Side-chain swaps in an antibody Fv against a PadR family regulator

The target was a PadR family transcriptional regulator from the Terrabacteria group.

Target sequence: MEGAVTGGDARARTWSAPCQPKNFLRPCLLLLLDEQPDYGYELRDRLSHFSGTHWDAGTIYRVLNAMEDEGLVASRWEPSPSGPQRRRYEMTADGRAVLTHWARGLEEVRGLLIGFLERYERDRLAHIRAEAPSSNGVAAHPG

Starting Fv, numbered sequentially along each chain: VH: EVQLQESGTELVKPGASVKISCKASGYDFDQDNFHWVKQRPEQGLEWIGYIKQGIGRIKYNEKFKVKATLTADQSSSTAYMQLNSLTSEDSAVYFCKRRNINSPFFDYWGQGTTLTVSS VL: DIELTQSPSSLSASLGGKVTITCKASQDEDVYIGWYQHKPGKGPRLLIHYNEILRPGIPSRFRGSGSGRDYSFSISNLEGGDIATYYCLQQSSLRTFGGGTKLEIK

All structures and outcomes here were computed, and none was checked by experiment.

The first candidate combined VH P104D with VL S93V. The proline had rested against the target's A93, and the serine had grazed its E70. With these swaps adopted, the binder was predicted to bind more loosely than the baseline, the best design so far, which at this point was the starting Fv. The aspartate found no lasting partner and the valine only brushed the target's D69. Trading a nonpolar contact for a charge near an acidic surface may have been the cost.

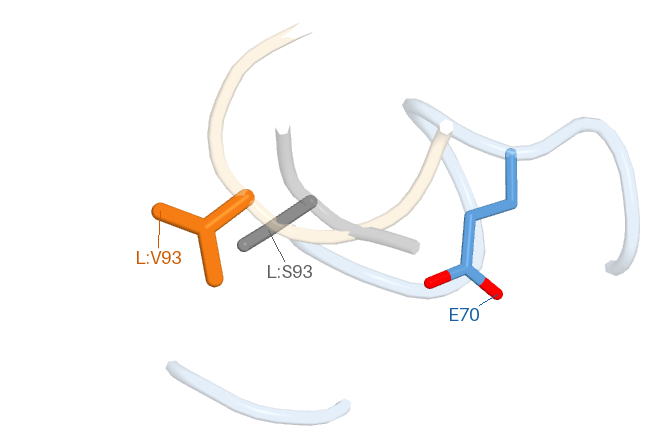
VL S93V is shown near the target's E70, with the old side chain gray, the new one orange and target residues blue. These views use one predicted model apiece and draw its polar contacts as dashes; the text goes by what most predictions agree on, which may be fewer bonds.

The next candidate carried VL D28P, Y32A, Q91K and S93I. On the target, the aspartate had formed a salt bridge with K22, the tyrosine had hydrogen-bonded to N23 and leaned on R26, and the other two had skimmed E70. The swaps yielded a far weaker predicted grip than the baseline's, and the complex could not be modelled reliably. Removing both the charge pair and the aromatic ring plausibly unmoored CDR-L1.

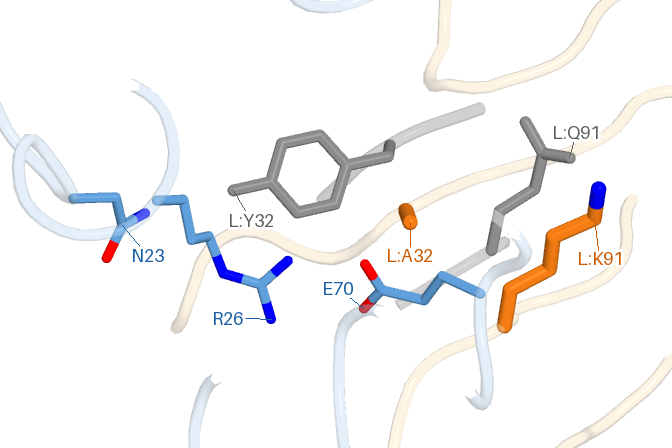
VL Y32A and Q91K are shown with the target's N23, R26 and E70.

In CDR-H3, VH I101L was paired with N102F. The isoleucine had lain against the target's A74, while the asparagine had no regular partner. The pair seemed to enhance predicted affinity and became the baseline. The leucine met the target's T92 and formed a backbone-to-backbone hydrogen bond with A93, and the phenylalanine lay against E90. Larger nonpolar coverage of this strand and the adjoining turn probably helped, though neither swap was tried alone.

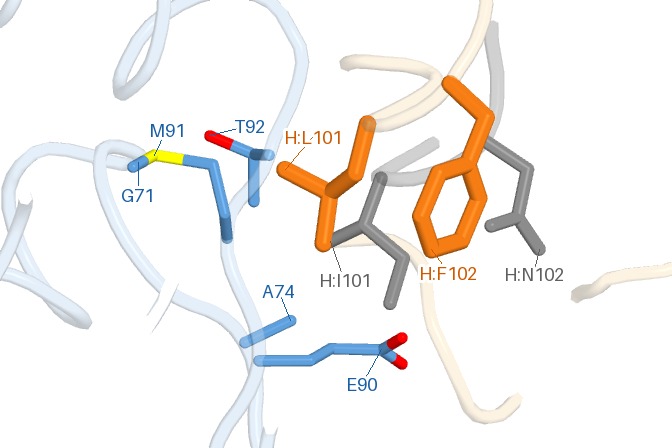
VH I101L and N102F are shown with the target's G71, A74, E90, M91 and T92.

VH D28S and D107Y replaced two aspartates that had no persistent contact with the target. This candidate's computed affinity was far lower than the baseline's. Neither new residue engaged the target, so the contacts did not explain the loss. An indirect effect on the shape of the CDR loops was one possibility.

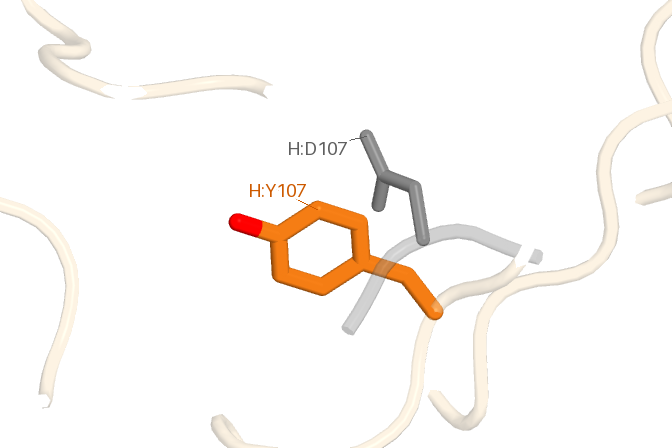
VH D107Y is shown, with no target residue near enough to be drawn.

VH G54H came with VL L94P. The glycine had just reached the target's W77, and the leucine had made no consistent contact. Once both were adopted, the modelled binder bound more tightly, and they were carried forward. The histidine hydrogen-bonded to the backbone of the target's S75, while the proline stayed out of contact. The new bond may have outweighed VH R57 drawing near the like-charged target R87, or the proline may have helped by stiffening CDR-L3.

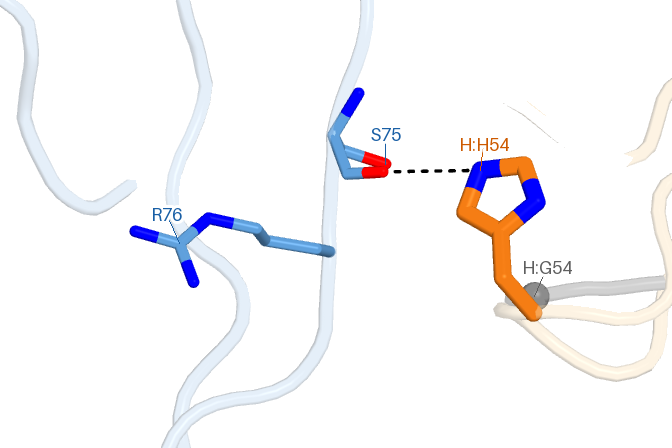
VH G54H is shown with the target's S75 and R76.

Another candidate joined VH N33Q to VH D107Y, at two positions that had not engaged the target. It was predicted to grip less firmly than the baseline. The longer glutamine reached the backbone of the target's E68, and VH K52 and R99 gained backbone bonds as well. However, VH H54 lost its bond to the target's S75, VH L101 its bond to A93, and VH F102 its contact with T92. Suspicion fell on D107Y, which again touched nothing and had now appeared in two weakened candidates.

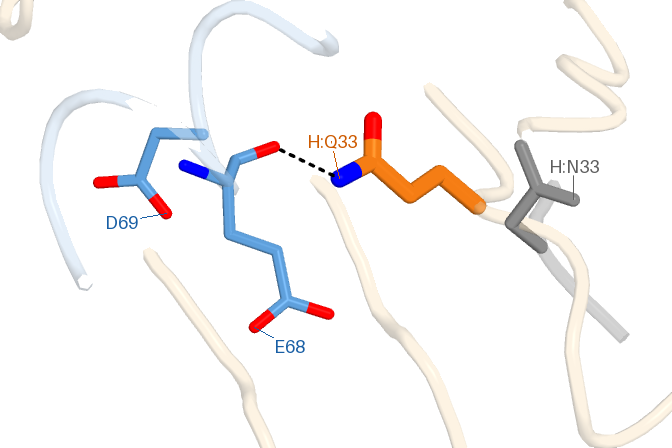
VH N33Q is shown with the target's E68 and D69.

VL E52Q and I53Y altered CDR-L2, where the glutamate had hydrogen-bonded to the target's H101 and the isoleucine had nestled against V98 and H101. The swaps seemed to diminish predicted affinity sharply, leaving no dependable binding arrangement. The neutral amide may have been a poorer partner for histidine, or the tyrosine too bulky for this helix face.

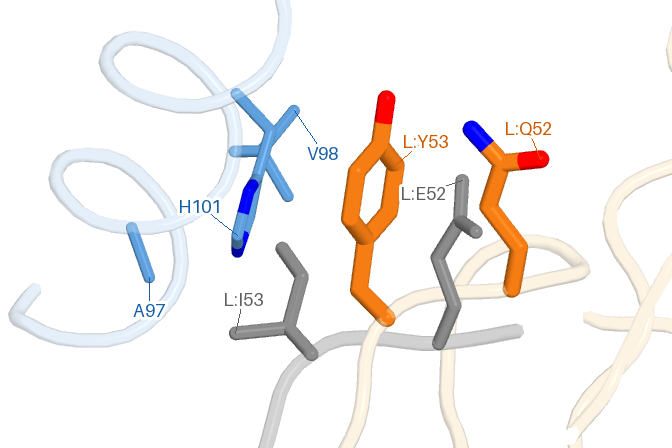
VL E52Q and I53Y are shown with the target's A97, V98 and H101.

VL Y32Q was tried with VL R95K. In the baseline, the tyrosine had hydrogen-bonded to the target's N23 and R26 and lain against R26 and E70, while the arginine had bonded to the backbone of D69. Computed affinity came out lower. The lysine preserved that backbone bond, but the glutamine only brushed the target's N23 and E70. The likelier cause was therefore the loss of tyrosine, which offers a broad ring and a hydroxyl together.

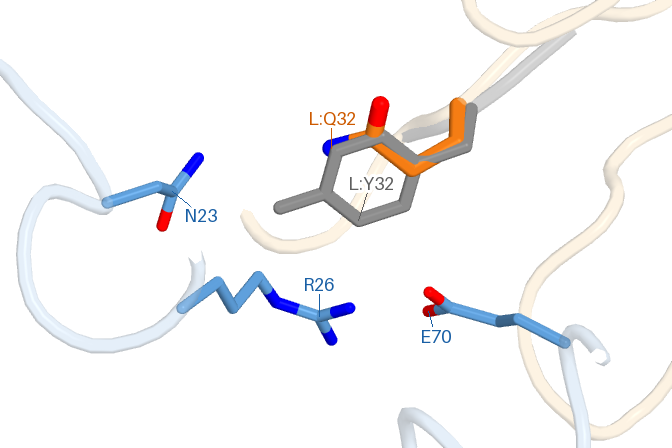
VL Y32Q is shown with the target's N23, R26 and E70.

VH L101H and VL Y50R changed the leucine that had met the target's T92 and A93 and the tyrosine that had covered its L72 and V98. With both in place, the binder was expected to bind far more loosely, and no trustworthy complex emerged. Each swap put a more polar group at a packed site, and the arginine may also have been repelled by the target's nearby R26.

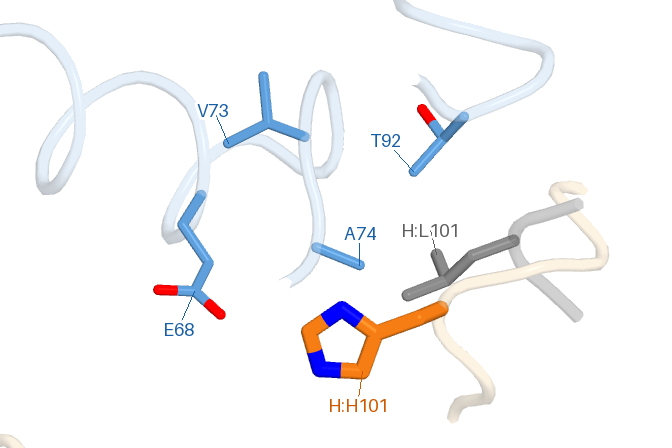
VH L101H is shown with the target's E68, V73, A74 and T92.

VH Y50F and VL I53V each trimmed a side chain. The tyrosine had both leaned on and hydrogen-bonded to the target's D69, and the isoleucine had touched V98 and H101. The result was a much weaker modelled grip than the baseline's. The phenylalanine still met the target's D69 but could not bond to it, and the valine touched A97 in place of V98. VL Y50 gained a bond to the target's W102, while VH L101 lost its bond to A93. The missing hydroxyl and methyl group may both have mattered.

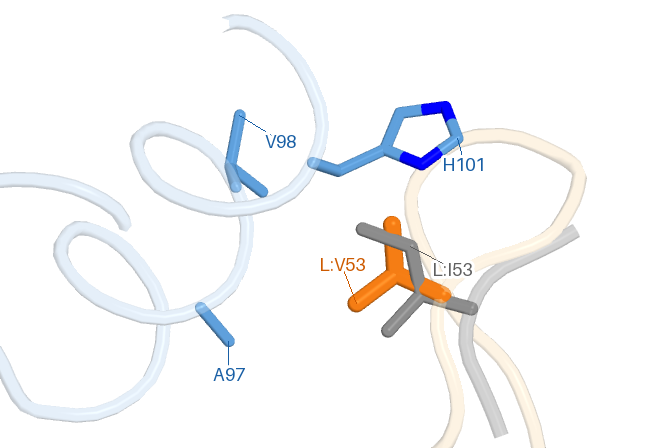
VL I53V is shown with the target's A97, V98 and H101.

An all-aromatic set followed: VH Q31F and I55Y with VL Y32F and Y50W. On the target, the glutamine had skimmed A74 and S75, the isoleucine had rested on W77, VL Y32 had bonded to N23 and R26, and VL Y50 had covered L72 and V98. The set seemed to reduce predicted affinity greatly. VH Y55 added a bond to the target's S75, and both it and VL W50 kept the old packing, but VH F31 lost touch and VL F32 only grazed E70. The binder also shifted, costing VH H54 its backbone bond. Added bulk and the loss of the VL Y32 hydroxyl were plausible causes.

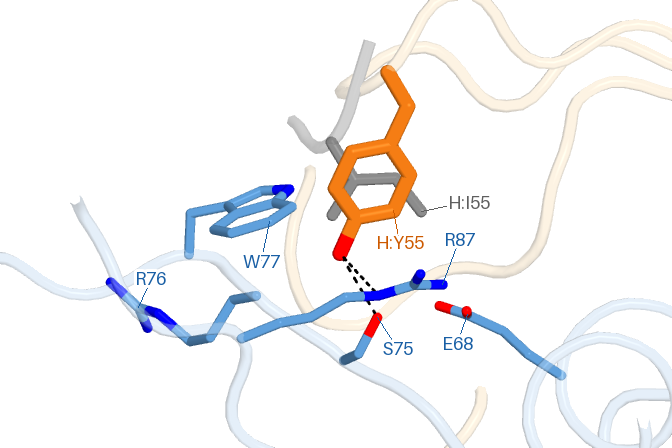
VH I55Y is shown with the target's E68, S75, R76, W77 and R87.

VH R99Y, L101I and F105W were combined with VL Y50F. The arginine had formed a salt bridge with the target's D94, which the phenylalanine had also touched; the leucine had met T92 and A93, and the tyrosine L72 and V98. Predicted affinity fell below the baseline's. VH I101 and VL F50 kept their predecessors' contacts, but VH Y99 offered the target's D94 only a hydrogen bond, VH W105 disengaged, and VH F102 left A74, E90 and T92. A weaker hold by CDR-H3 was the likely reason.

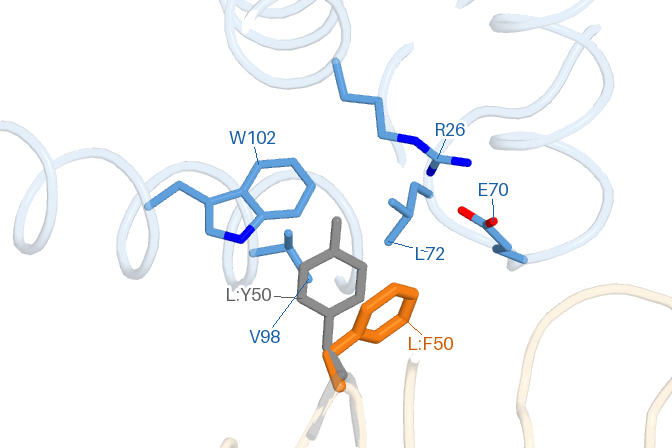
VL Y50F is shown with the target's R26, E70, L72, V98 and W102.

VH Y50N and VL Q91T replaced the tyrosine bonded to the target's D69 and a glutamine that had lightly touched D69 and E70. Once they were adopted, predicted binding was far looser, with no credible placement on the target. Asparagine can donate a hydrogen bond but probably lacked the reach. Together with the earlier VH Y50F candidate, this suggested a need for both ring and hydroxyl.

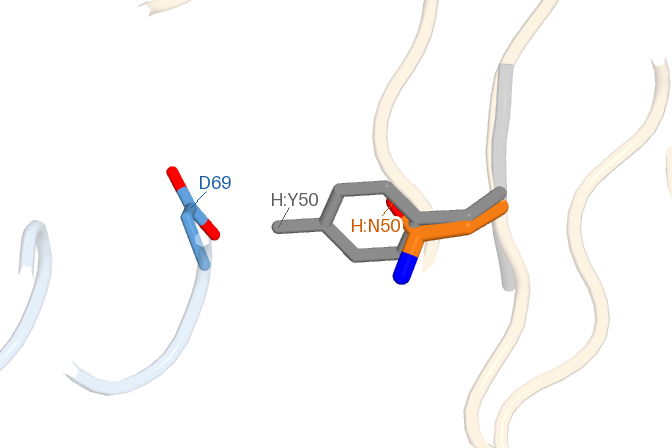
VH Y50N, laid onto the earlier design's pose, is shown with the target's D69.

VH I55F and VL I53P exchanged isoleucines that had rested on the target's W77 and on its V98 and H101, respectively. The candidate was computed to grip far less firmly than the baseline, and its position on the target was unresolved. Proline may have distorted CDR-L2 while giving up nonpolar surface, although the phenylalanine's share could not be separated.

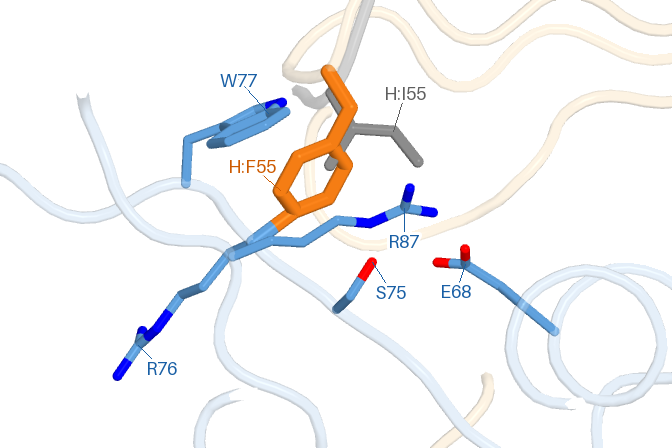
VH I55F is shown with the target's E68, S75, R76, W77 and R87.

A further candidate carried VL Y50W, I53V, S92T and R95I. The first two positions had covered the target's L72, V98 and H101, the serine had hydrogen-bonded to E70, and the arginine to the backbone of D69. The swaps seemed to lower predicted affinity steeply, and no convincing complex formed. Isoleucine could not supply the arginine's bond, and the CDR-L2 swaps may have spoiled the fit to the helix.

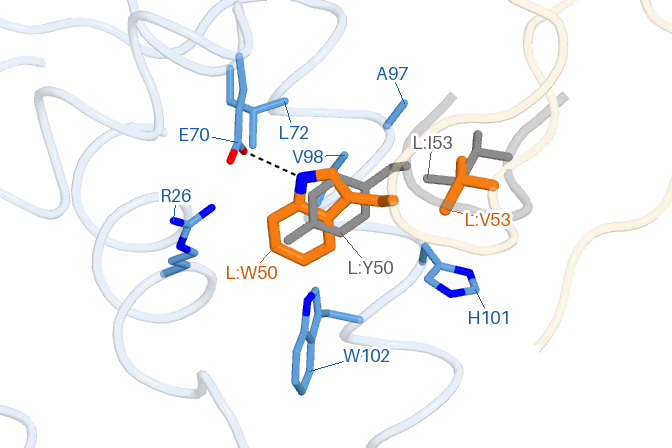
VL Y50W and I53V are shown with the target's R26, E70, L72, A97, V98, H101 and W102.

VH F102L and F105Y came with VL I53F and R95Y. On the target, VH F102 had spanned A74, E90 and T92, VH F105 had touched D94, the isoleucine had met V98 and H101, and the arginine had bonded to D69. Modelled affinity was far below the baseline's. Both VL replacements kept the old contacts, but VL E52 no longer lay against the target's H101. VH L102 missed T92, VH Y105 disengaged, and VH L101 lost T92 and A93. Again, a loosened CDR-H3 offered an explanation.

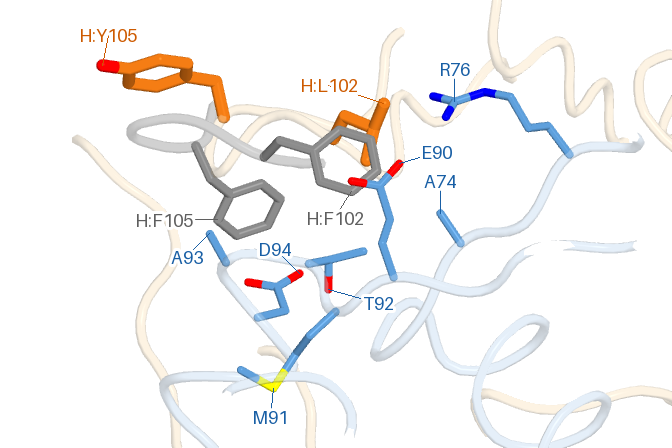
VH F102L and F105Y are shown with the target's A74, R76, E90, M91, T92, A93 and D94.

VH N33Q, K52N and N100R were combined with VL R55Y. The lysine had bonded to the backbone of the target's E68, the VL arginine had formed a salt bridge with D94, and both asparagines had been unengaged. With these swaps, the binder was predicted to bind more tightly and became the baseline. Of the new residues, only the glutamine held the target, taking over the E68 bond. VH R99 gained a bond to the target's E70 backbone and, with VH L101, settled against G71. That closer seating perhaps outweighed the lost salt bridge, the lost VH H54 bond and some lost VL packing, though no single swap could be credited.

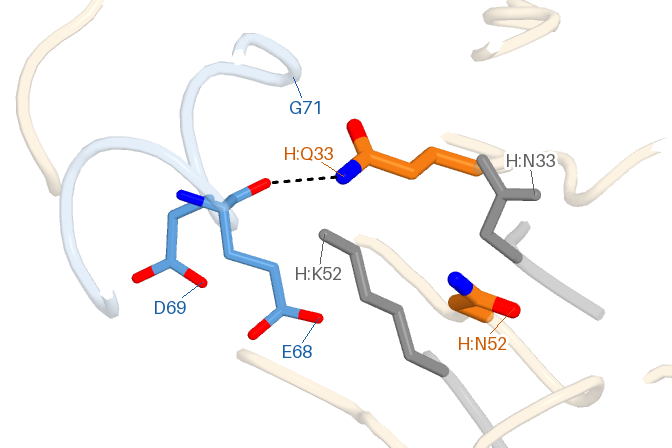
VH N33Q and K52N are shown with the target's E68, D69 and G71.

This candidate was the best overall, carrying VH N33Q, K52N, G54H, N100R, I101L and N102F with VL R55Y and L94P. It was predicted to bind far better than the starting Fv, although confidence in its interface was only moderate.

Final sequence: VH: EVQLQESGTELVKPGASVKISCKASGYDFDQDQFHWVKQRPEQGLEWIGYINQHIGRIKYNEKFKVKATLTADQSSSTAYMQLNSLTSEDSAVYFCKRRRLFSPFFDYWGQGTTLTVSS VL: DIELTQSPSSLSASLGGKVTITCKASQDEDVYIGWYQHKPGKGPRLLIHYNEILYPGIPSRFRGSGSGRDYSFSISNLEGGDIATYYCLQQSSPRTFGGGTKLEIK

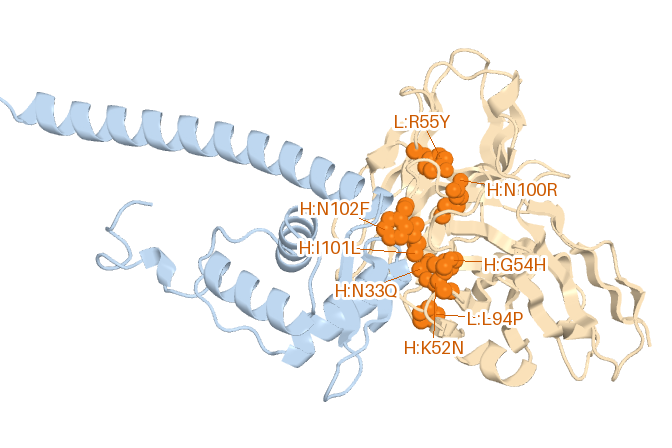
The whole final complex is shown with the target pale blue, the binder pale orange and side chains that differ from the start as orange spheres.

The predictions favored hydrogen-bond donors and positive charge facing the target's acidic stretch from E68 to E70, supplied by VH Q33, Y50, R57 and R99 and VL R95. VH R99 also paired with the target's D94. Beside it, they favored an aliphatic residue at VH 101, with its backbone bonded to the target's A93, and an aromatic ring at VH 102 across A74, E90 and T92. On the light chain, they favored Y32 against the target's R26, with Y50, E52 and I53 fitted to the helix bearing V98 and H101.

Because swaps always came in groups, the cautions are inferences. Candidates fared worse in the predictions whenever they replaced VH Y50, VL Y32, VL Y50 or VL I53, even with a similar residue, or put tyrosine at VH 107. Extra bulk and extra hydrogen bonds were of little apparent use when they came at the expense of CDR-H3's seat on the target.